Biochemist: The target, glycine cleavage system H protein from an Actinomycetota bacterium, offers nonpolar side chains amid glutamates and lysines. How does a nanobody cover the greasy parts without stranding those charges?

The target sequence is MIKYTETYEYIIVDGNVGTVGISGEASDKLGEIYLVELPEIGKSFAKGQEAAVIESVKSAADVYCPVGGNVIEINSALETKPELVSNSPLEDGWLFKIEIADTSELAELMDREEFKKHLNEES

The starting nanobody is EVQLVESGGGLVQPGGSLRLSCVGSGRISSFIIVGWYRQAPGQEPEFLARIPGRDTTYYADSVKGRFTISRDLAKSTVYLQMDYLKPEDTAVYYCNAKRPFEDDQAWGQGTQVTVSS

The two are predicted to dock like this:
Amino acid sequence: MIKYTETYEYIIVDGNVGTVGISGEASDKLGEIYLVELPEIGKSFAKGQEAAVIESVKSAADVYCPVGGNVIEINSALETKPELVSNSPLEDGWLFKIEIADTSELAELMDREEFKKHLNEES
Amino acid sequence: EVQLVESGGGLVQPGGSLRLSCVGSGRISSFIIVGWYRQAPGQEPEFLARIPGRDTTYYADSVKGRFTISRDLAKSTVYLQMDYLKPEDTAVYYCNAKRPFEDDQAWGQGTQVTVSS
Repeated sequence: MIKYTETYEYIIVDGNVGTVGISGEASDKLGEIYLVELPEIGKSFAKGQEAAVIESVKSAADVYCPVGGNVIEINSALETKPELVSNSPLEDGWLFKIEIADTSELAELMDREEFKKHLNEES
Repeated sequence: EVQLVESGGGLVQPGGSLRLSCVGSGRISSFIIVGWYRQAPGQEPEFLARIPGRDTTYYADSVKGRFTISRDLAKSTVYLQMDYLKPEDTAVYYCNAKRPFEDDQAWGQGTQVTVSS
């Protein structure tokens, strides 16, 4: 199951584990990405809290945690290959994984079709 | 680009309340992340509250439980309700609006809040 936030993050859910990254639409707004600041494993975040930072030649962007959770894994490949966030946002370019604290928060997020409508309304 | 105007500041006694408004020009509706910040003289700016999107809110620990951010999309306005104000809340308050993953952002000119007996 994949869900999207109004600020263009995604979460891919398998049981109570969520894989967090930014959508292809978000990565398209960024220029060349040269640094990704990932959260510490073991740290907890609330829904909407800044959890990571992506730095590109155009801008530095906060990544907001889609739902509350505790970080259980980070994508360490991004230390040397930050471009994966642009080149493979939904596969190799994921940012971190959380153990979801309250799965009912997922119902507040958008599916793919709702996210597409959101993008059109913001354009 | 986008113009923001803060209002609602003023002088208030400790324990009092104020409601700040941040009104956007005709282009503010295209920004989806709005936040409130404050800065006292000689200090770094401090984040207070953010409303990314329509319903998600996030607060700094220093104001959680006392401040409430809300949005009226029809009026292109974001509010900061501030309750139980303390002298340490004295600062110039700014609103900020930006689109996710873009460098463009707008700041207001600020509104002074003074909390003193």

Structural biologist: Every structure and outcome here is computed, with no experimental check. Numbering runs sequentially along each chain, without an antibody scheme.

Biochemist: Where do valine in place of Ile32 and serine in place of Phe101 land relative to the starting binder?

Structural biologist: Far below it, with no reliable pose predicted. Originally, Ile32 in CDR1 touches the target's Glu6 and Thr7, while Phe101 in CDR3 nestles among its Tyr8, Ile22, Ala26, Lys29, Leu30 and Ala61. Serine seems too small and polar for that pocket, though the edits are not separated.

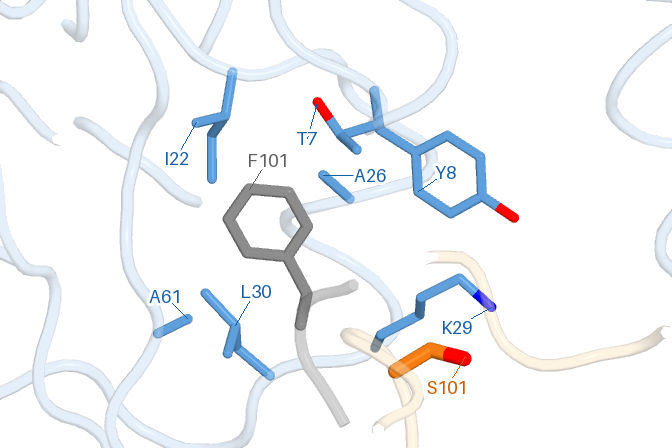
Serine in place of Phe101, overlaid on the earlier pose near target Tyr8 and Leu30, with the old side chain gray, the new orange and target residues blue. Here and below, any dashes link polar atoms that lie close in one sampled model; the text counts only contacts that most of the models share.

Biochemist: Is leucine in place of Phe31 a help, a hindrance or neither?

Structural biologist: A predicted help, making this the incumbent. The CDR1 phenylalanine has no persistent contact, whereas leucine meets the target's His118, Leu119 and Glu122, perhaps fitting more easily there. The binder's Arg54 also gains a salt bridge to target Glu121, and its Arg50 a hydrogen bond to the target's Gly48 backbone.

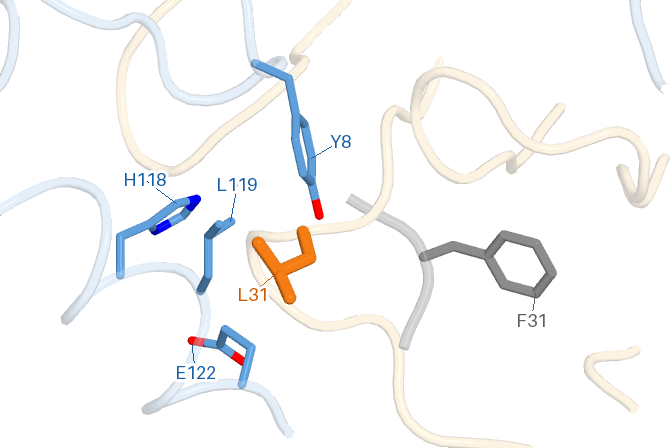
Leucine in place of Phe31 near target His118, Leu119 and Glu122, with the old binder overlaid on the new pose.

Biochemist: What would you expect glycine in place of Pro100 and serine in place of Phe101 to do to binding?

Structural biologist: Probably weaken it greatly; no dependable pose emerges. Pro100 normally rests against the target's Thr7 and Tyr8. Glycine may loosen CDR3 just as serine strips away its pocket-filling ring.

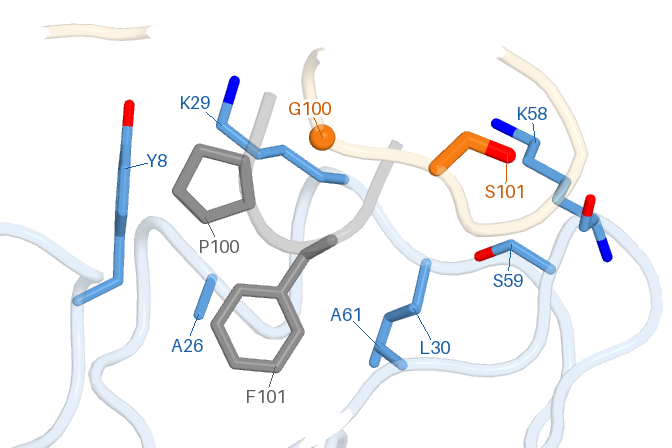
Glycine and serine in place of Pro100 and Phe101, overlaid on the earlier pose near target Tyr8 and Leu30.

Biochemist: How do serine in place of Asp55 and leucine in place of Phe101 compare with the incumbent?

Structural biologist: They are predicted to fall below it. Position 55, in CDR2, loses its faint contact with target Glu6. Leucine keeps most of the pocket and hydrogen-bonds through the backbone with target Ser59, but misses Ile22, suggesting an incomplete fill.

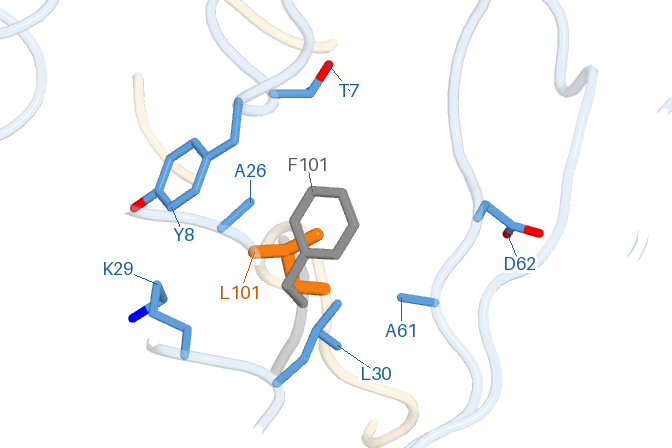
Leucine in place of Phe101, with target Tyr8, Ala26, Leu30 and Ala61.

Biochemist: Your verdict on alanine in place of Phe101?

Structural biologist: A large predicted hindrance, leaving no trustworthy pose. This edit stands alone, so the ring itself matters: a methyl group presumably cannot span the pocket.

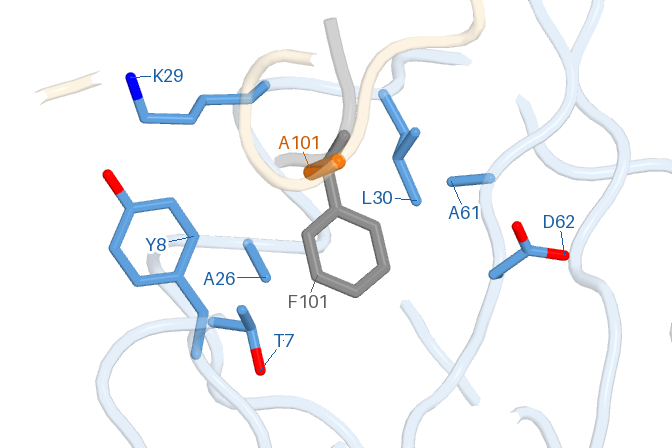
Alanine in place of Phe101, with target Tyr8, Ala26, Leu30 and Ala61.

Biochemist: What should tyrosine in place of Arg27 and isoleucine in place of Leu31 do to binding?

Structural biologist: Probably weaken it. Arg27 in CDR1 brushes the target's acidic tail, Glu121 to Ser123; tyrosine loses that contact and the complementary charge. Isoleucine trades target Leu119 for Tyr8, and the binder's Arg54 loses its bridge to Glu121. Either edit could be responsible.

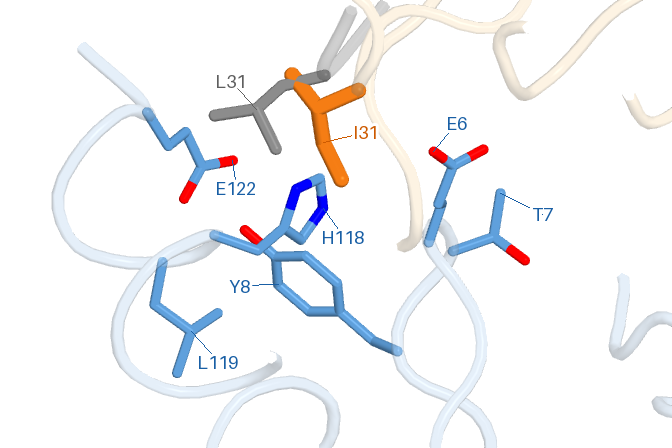
Isoleucine in place of Leu31, with target Tyr8, His118, Leu119 and Glu122.

Biochemist: Where does tyrosine in place of Arg27 land when paired with histidine in place of Asp103?

Structural biologist: Below the incumbent, by prediction. Histidine in CDR3 touches target Ser59 as aspartate does, while tyrosine again misses the tail and the bridge to Glu121 disappears. That casts suspicion on losing Arg27, without isolating it.

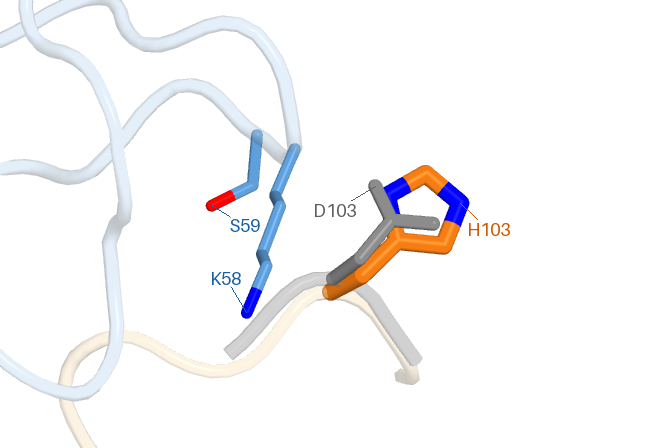
Histidine in place of Asp103, with target Lys58 and Ser59.

Biochemist: Do methionine in place of Leu31 and proline in place of Glu102 help or hinder?

Structural biologist: They hinder greatly in the prediction, which settles on no convincing pose. Proline cannot keep Glu102's salt bridge to target Lys29 and may distort the backbone beside Phe101. Methionine's share is unknown.

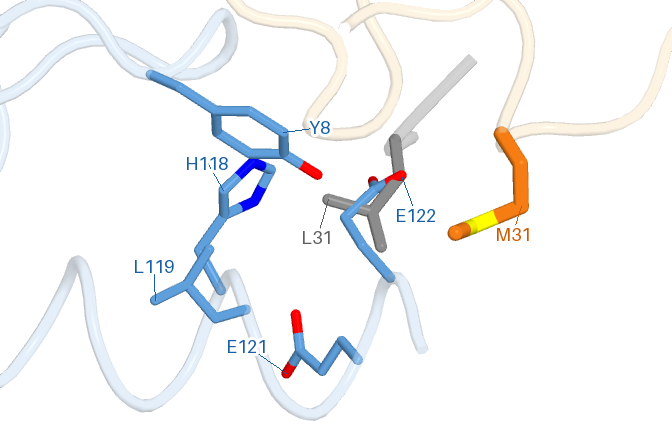
Methionine in place of Leu31, with target His118, Leu119 and Glu122.

Biochemist: What do you expect for binding from threonine in place of Asp55 and alanine in place of Asp103?

Structural biologist: Probably a gain, and both enter the incumbent. Threonine still grazes target Glu6, alanine only skims Lys58 and Ser59, and the binder's Lys98 loses its salt bridge to target Asp62. Contacts do not explain the gain; shedding negative charge near an acidic target might.

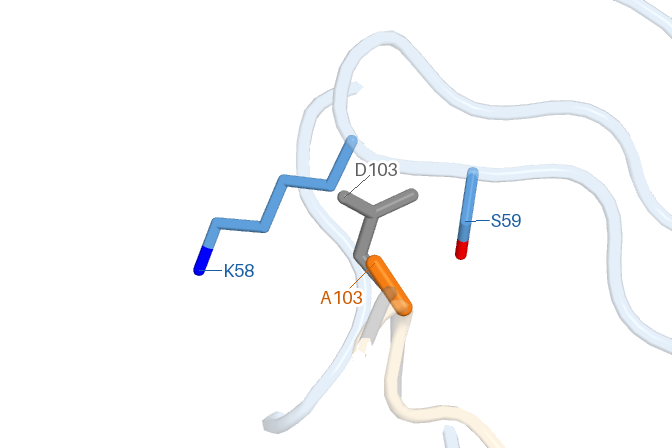
Alanine in place of Asp103, with target Lys58 and Ser59.

Biochemist: Where does a variant with serine in place of both Leu31 and Pro100 land?

Structural biologist: Below the incumbent, as modelled. Ser31 hydrogen-bonds to target Glu122 but abandons His118 and Leu119. Ser100 keeps the contacts with Thr7 and Tyr8. The new bond may not repay the lost nonpolar packing and proline's rigidity.

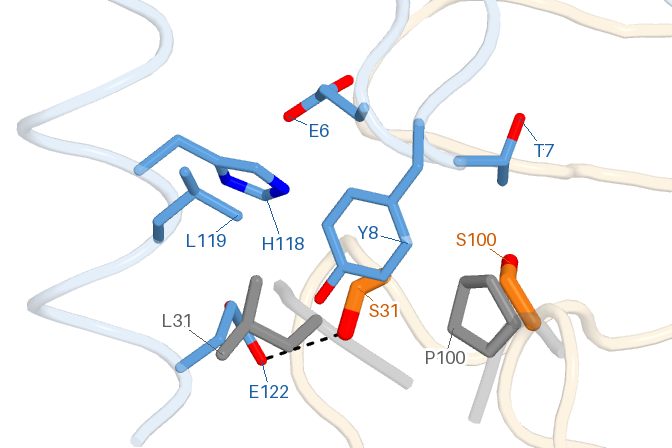
Serine in place of Leu31 and Pro100, with target Thr7, Tyr8, His118 and Glu122.

Biochemist: Is isoleucine in place of Tyr58 a help or a hindrance?

Structural biologist: A predicted hindrance. This CDR2 tyrosine lies against the target's Gly48 and Gln49. Isoleucine reaches only Gln49, and the binder's Arg50 loses its hydrogen bond to Gly48. A flat ring may suit this loop better than a branched chain.

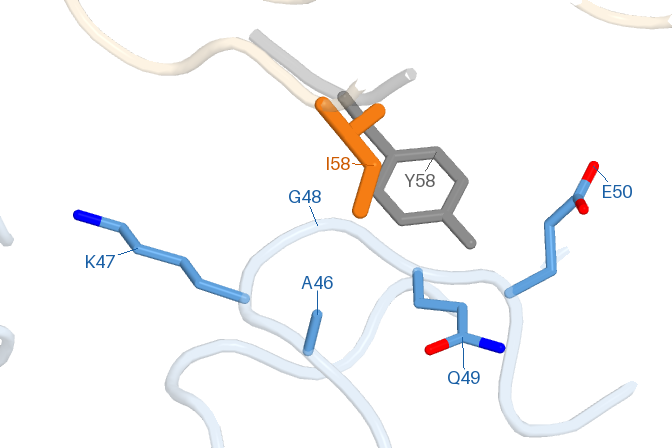
Isoleucine in place of Tyr58, with target Gly48 and Gln49.

Biochemist: What should glutamine in place of Tyr58 and leucine in place of Ala103 do to binding?

Structural biologist: Probably weaken it sharply. Glutamine retains target Gly48 and Gln49, yet Arg50's bond to Gly48 again goes, and leucine leans on target Ser59. These modest changes do not account for so large a drop.

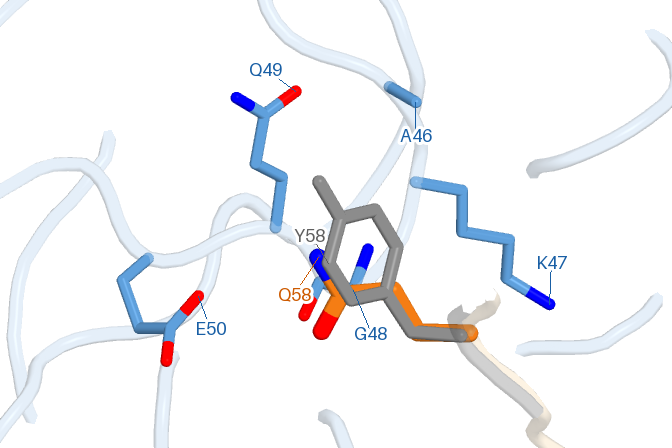
Glutamine in place of Tyr58, with target Gly48 and Gln49.

Biochemist: Where do isoleucine in place of Leu31 and tyrosine in place of Pro52 land?

Structural biologist: On par in the predictions, so the incumbent stays. In CDR2, Tyr52 extends proline's contact with target Thr7 to Gly48 and Tyr64. Isoleucine swaps target His118 and Leu119 for Glu6 and Tyr8, and the binder's links to Glu121 vanish. Gains and losses may cancel.

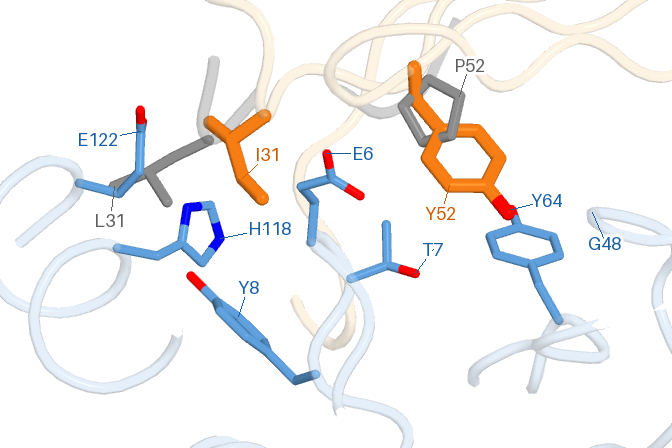
Isoleucine and tyrosine in place of Leu31 and Pro52, with target Thr7, Tyr8, Gly48 and Tyr64.

Biochemist: Your verdict on phenylalanine in place of Leu31 with tryptophan in place of Tyr58?

Structural biologist: A major hindrance, as computed. Phenylalanine now keeps leucine's partners and adds target Tyr8, while tryptophan loses target Gly48. Each position has already fared better with its incumbent residue, so extra aromatic bulk seems no advantage.

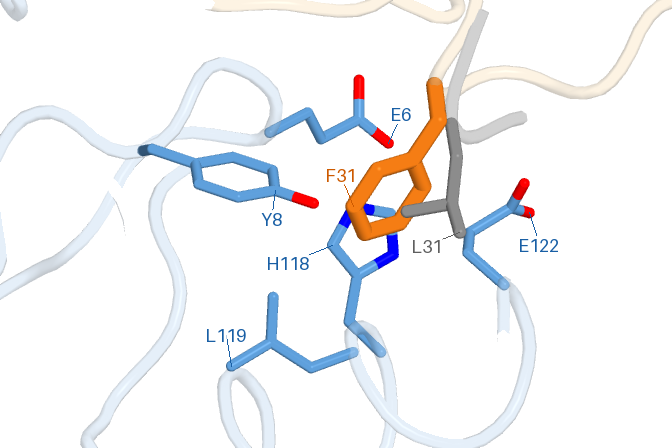
Phenylalanine in place of Leu31, with target Tyr8, His118, Leu119 and Glu122.

Biochemist: How would you expect histidine in place of Arg99 and tyrosine in place of Ala103 to affect binding?

Structural biologist: They probably weaken it. Arg99 in CDR3 forms a salt bridge with target Glu122, which the shorter, mostly neutral histidine loses. Tyrosine rests on target Ser59, apparently without compensating.

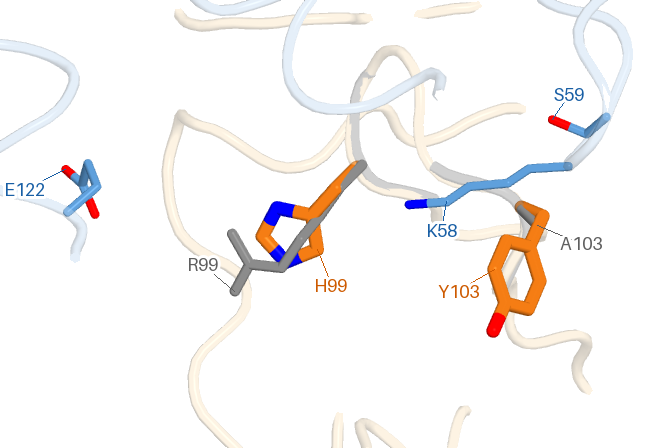
Histidine and tyrosine in place of Arg99 and Ala103, with target Lys58, Ser59 and Glu122.

Biochemist: Where do leucine in place of Ile28 and alanine in place of Pro52 land?

Structural biologist: Above the incumbent in the predictions, so both carry forward. Position 28 in CDR1 makes no lasting contact either way, and alanine merely brushes target Glu6 and Thr7. However, the binder's Tyr58 gains a hydrogen bond to Gln49 and its Lys98 regains Asp62, so the loops may sit better.

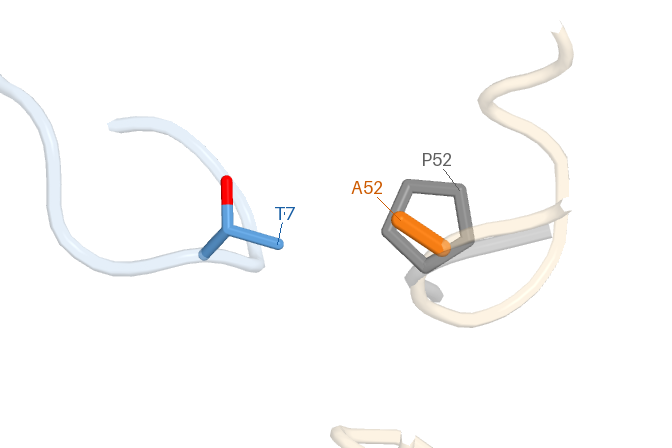
Alanine in place of Pro52, with target Thr7.

Biochemist: Are asparagine in place of Ile32 and glutamate in place of Gln105 a help or a hindrance?

Structural biologist: A predicted help, and both are kept. Ile32 by now has no regular partner, whereas asparagine meets target Glu122, plausibly a better neighbor for a polar group. Position 105 in CDR3 stays off the target. The binder's Thr55 and Thr56 also gain backbone hydrogen bonds with Glu6, though neither edit can claim sole credit.

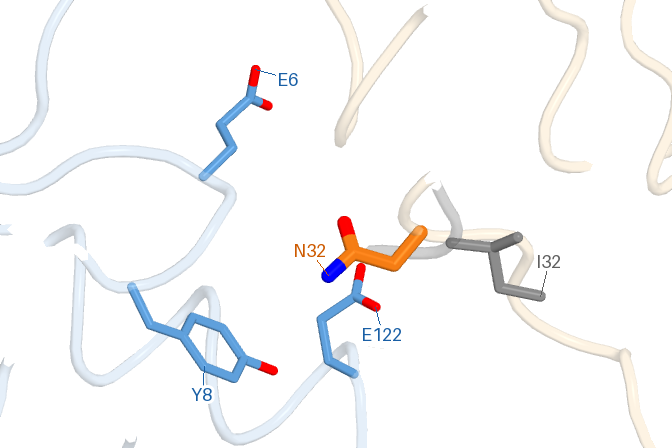
Asparagine in place of Ile32, with target Glu6, Tyr8 and Glu122.

Biochemist: What should tryptophan in place of Ala52 and aspartate in place of Tyr58 do to binding?

Structural biologist: Probably weaken it severely; no credible pose remains. Aspartate removes the ring covering target Ala46, Gly48 and Gln49 and puts negative charge near Glu50. Tryptophan might crowd target Thr7, although tyrosine is accommodated there in an earlier variant.

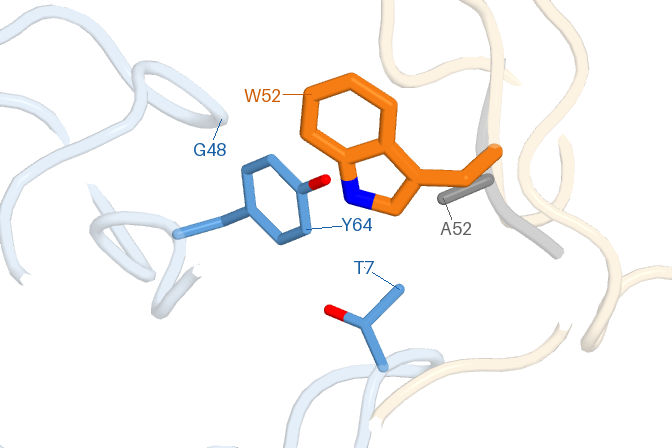
Tryptophan in place of Ala52, with target Thr7, Gly48 and Tyr64.

Biochemist: Where do serine in place of Thr56 and glutamine in place of Phe101 land?

Structural biologist: Far below the incumbent, by prediction. Serine gives up this CDR2 threonine's hydrogen bonds to target Glu6 and only grazes Lys47. Glutamine keeps target Ala26, Leu30 and Ala61 but loses Tyr8, Ile22 and Lys29, and its amide likely suits the pocket poorly.

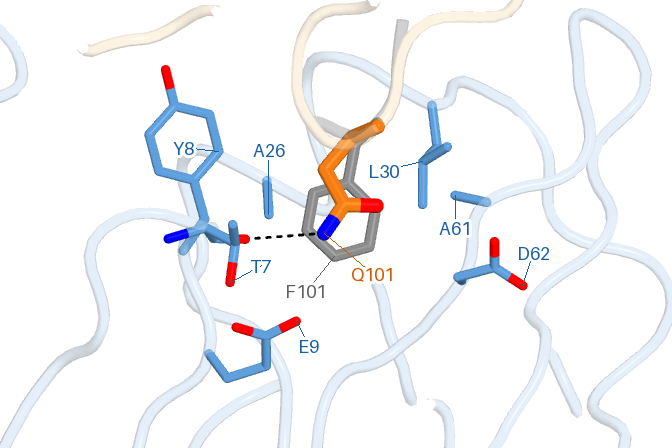
Glutamine in place of Phe101, with target Tyr8, Ala26, Leu30 and Ala61.

Biochemist: Which design is best overall?

Structural biologist: The one carrying Leu28, Leu31, Asn32, Ala52, Thr55, Ala103 and Glu105. It is predicted to be far better than the start, with a confidently modelled interface.

Its sequence is EVQLVESGGGLVQPGGSLRLSCVGSGRLSSLNIVGWYRQAPGQEPEFLARIAGRTTTYYADSVKGRFTISRDLAKSTVYLQMDYLKPEDTAVYYCNAKRPFEADEAWGQGTQVTVSS

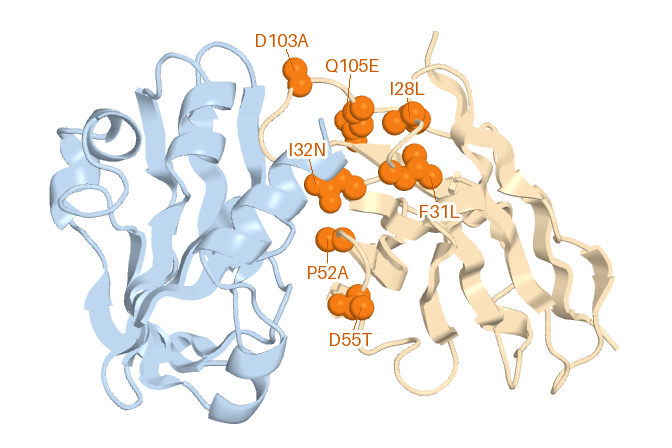
The final complex, with the target pale blue, the binder pale orange and side chains that differ from the start as orange spheres.

Biochemist: So what does this target want from a binder?

Structural biologist: The predictions favor phenylalanine at binder position 101, filling the pocket around target Tyr8, Ile22 and Leu30, with Pro100 beside it. They favor Tyr58 against the Gly48 loop, and retain the untested Ile33 against target Thr7 and Tyr64. Leucine is preferred at 31, although its direct contacts do not persist in the final model.

Around that core, the favored design matches the target's charges: binder Arg50 with Glu50, Arg54 with Glu121, Lys98 with Asp62, and Glu102 with Lys29. Binder Arg99 and Asn32 meet Glu122, while Thr55 and Thr56 hydrogen-bond with Glu6.

The predictions argue against small or polar residues at 101 and against replacing Tyr58. More tentatively, since those edits come in pairs, they discourage bulk at 103, proline at 102, and removing the arginines at 27 and 99 that face the target's acidic tail.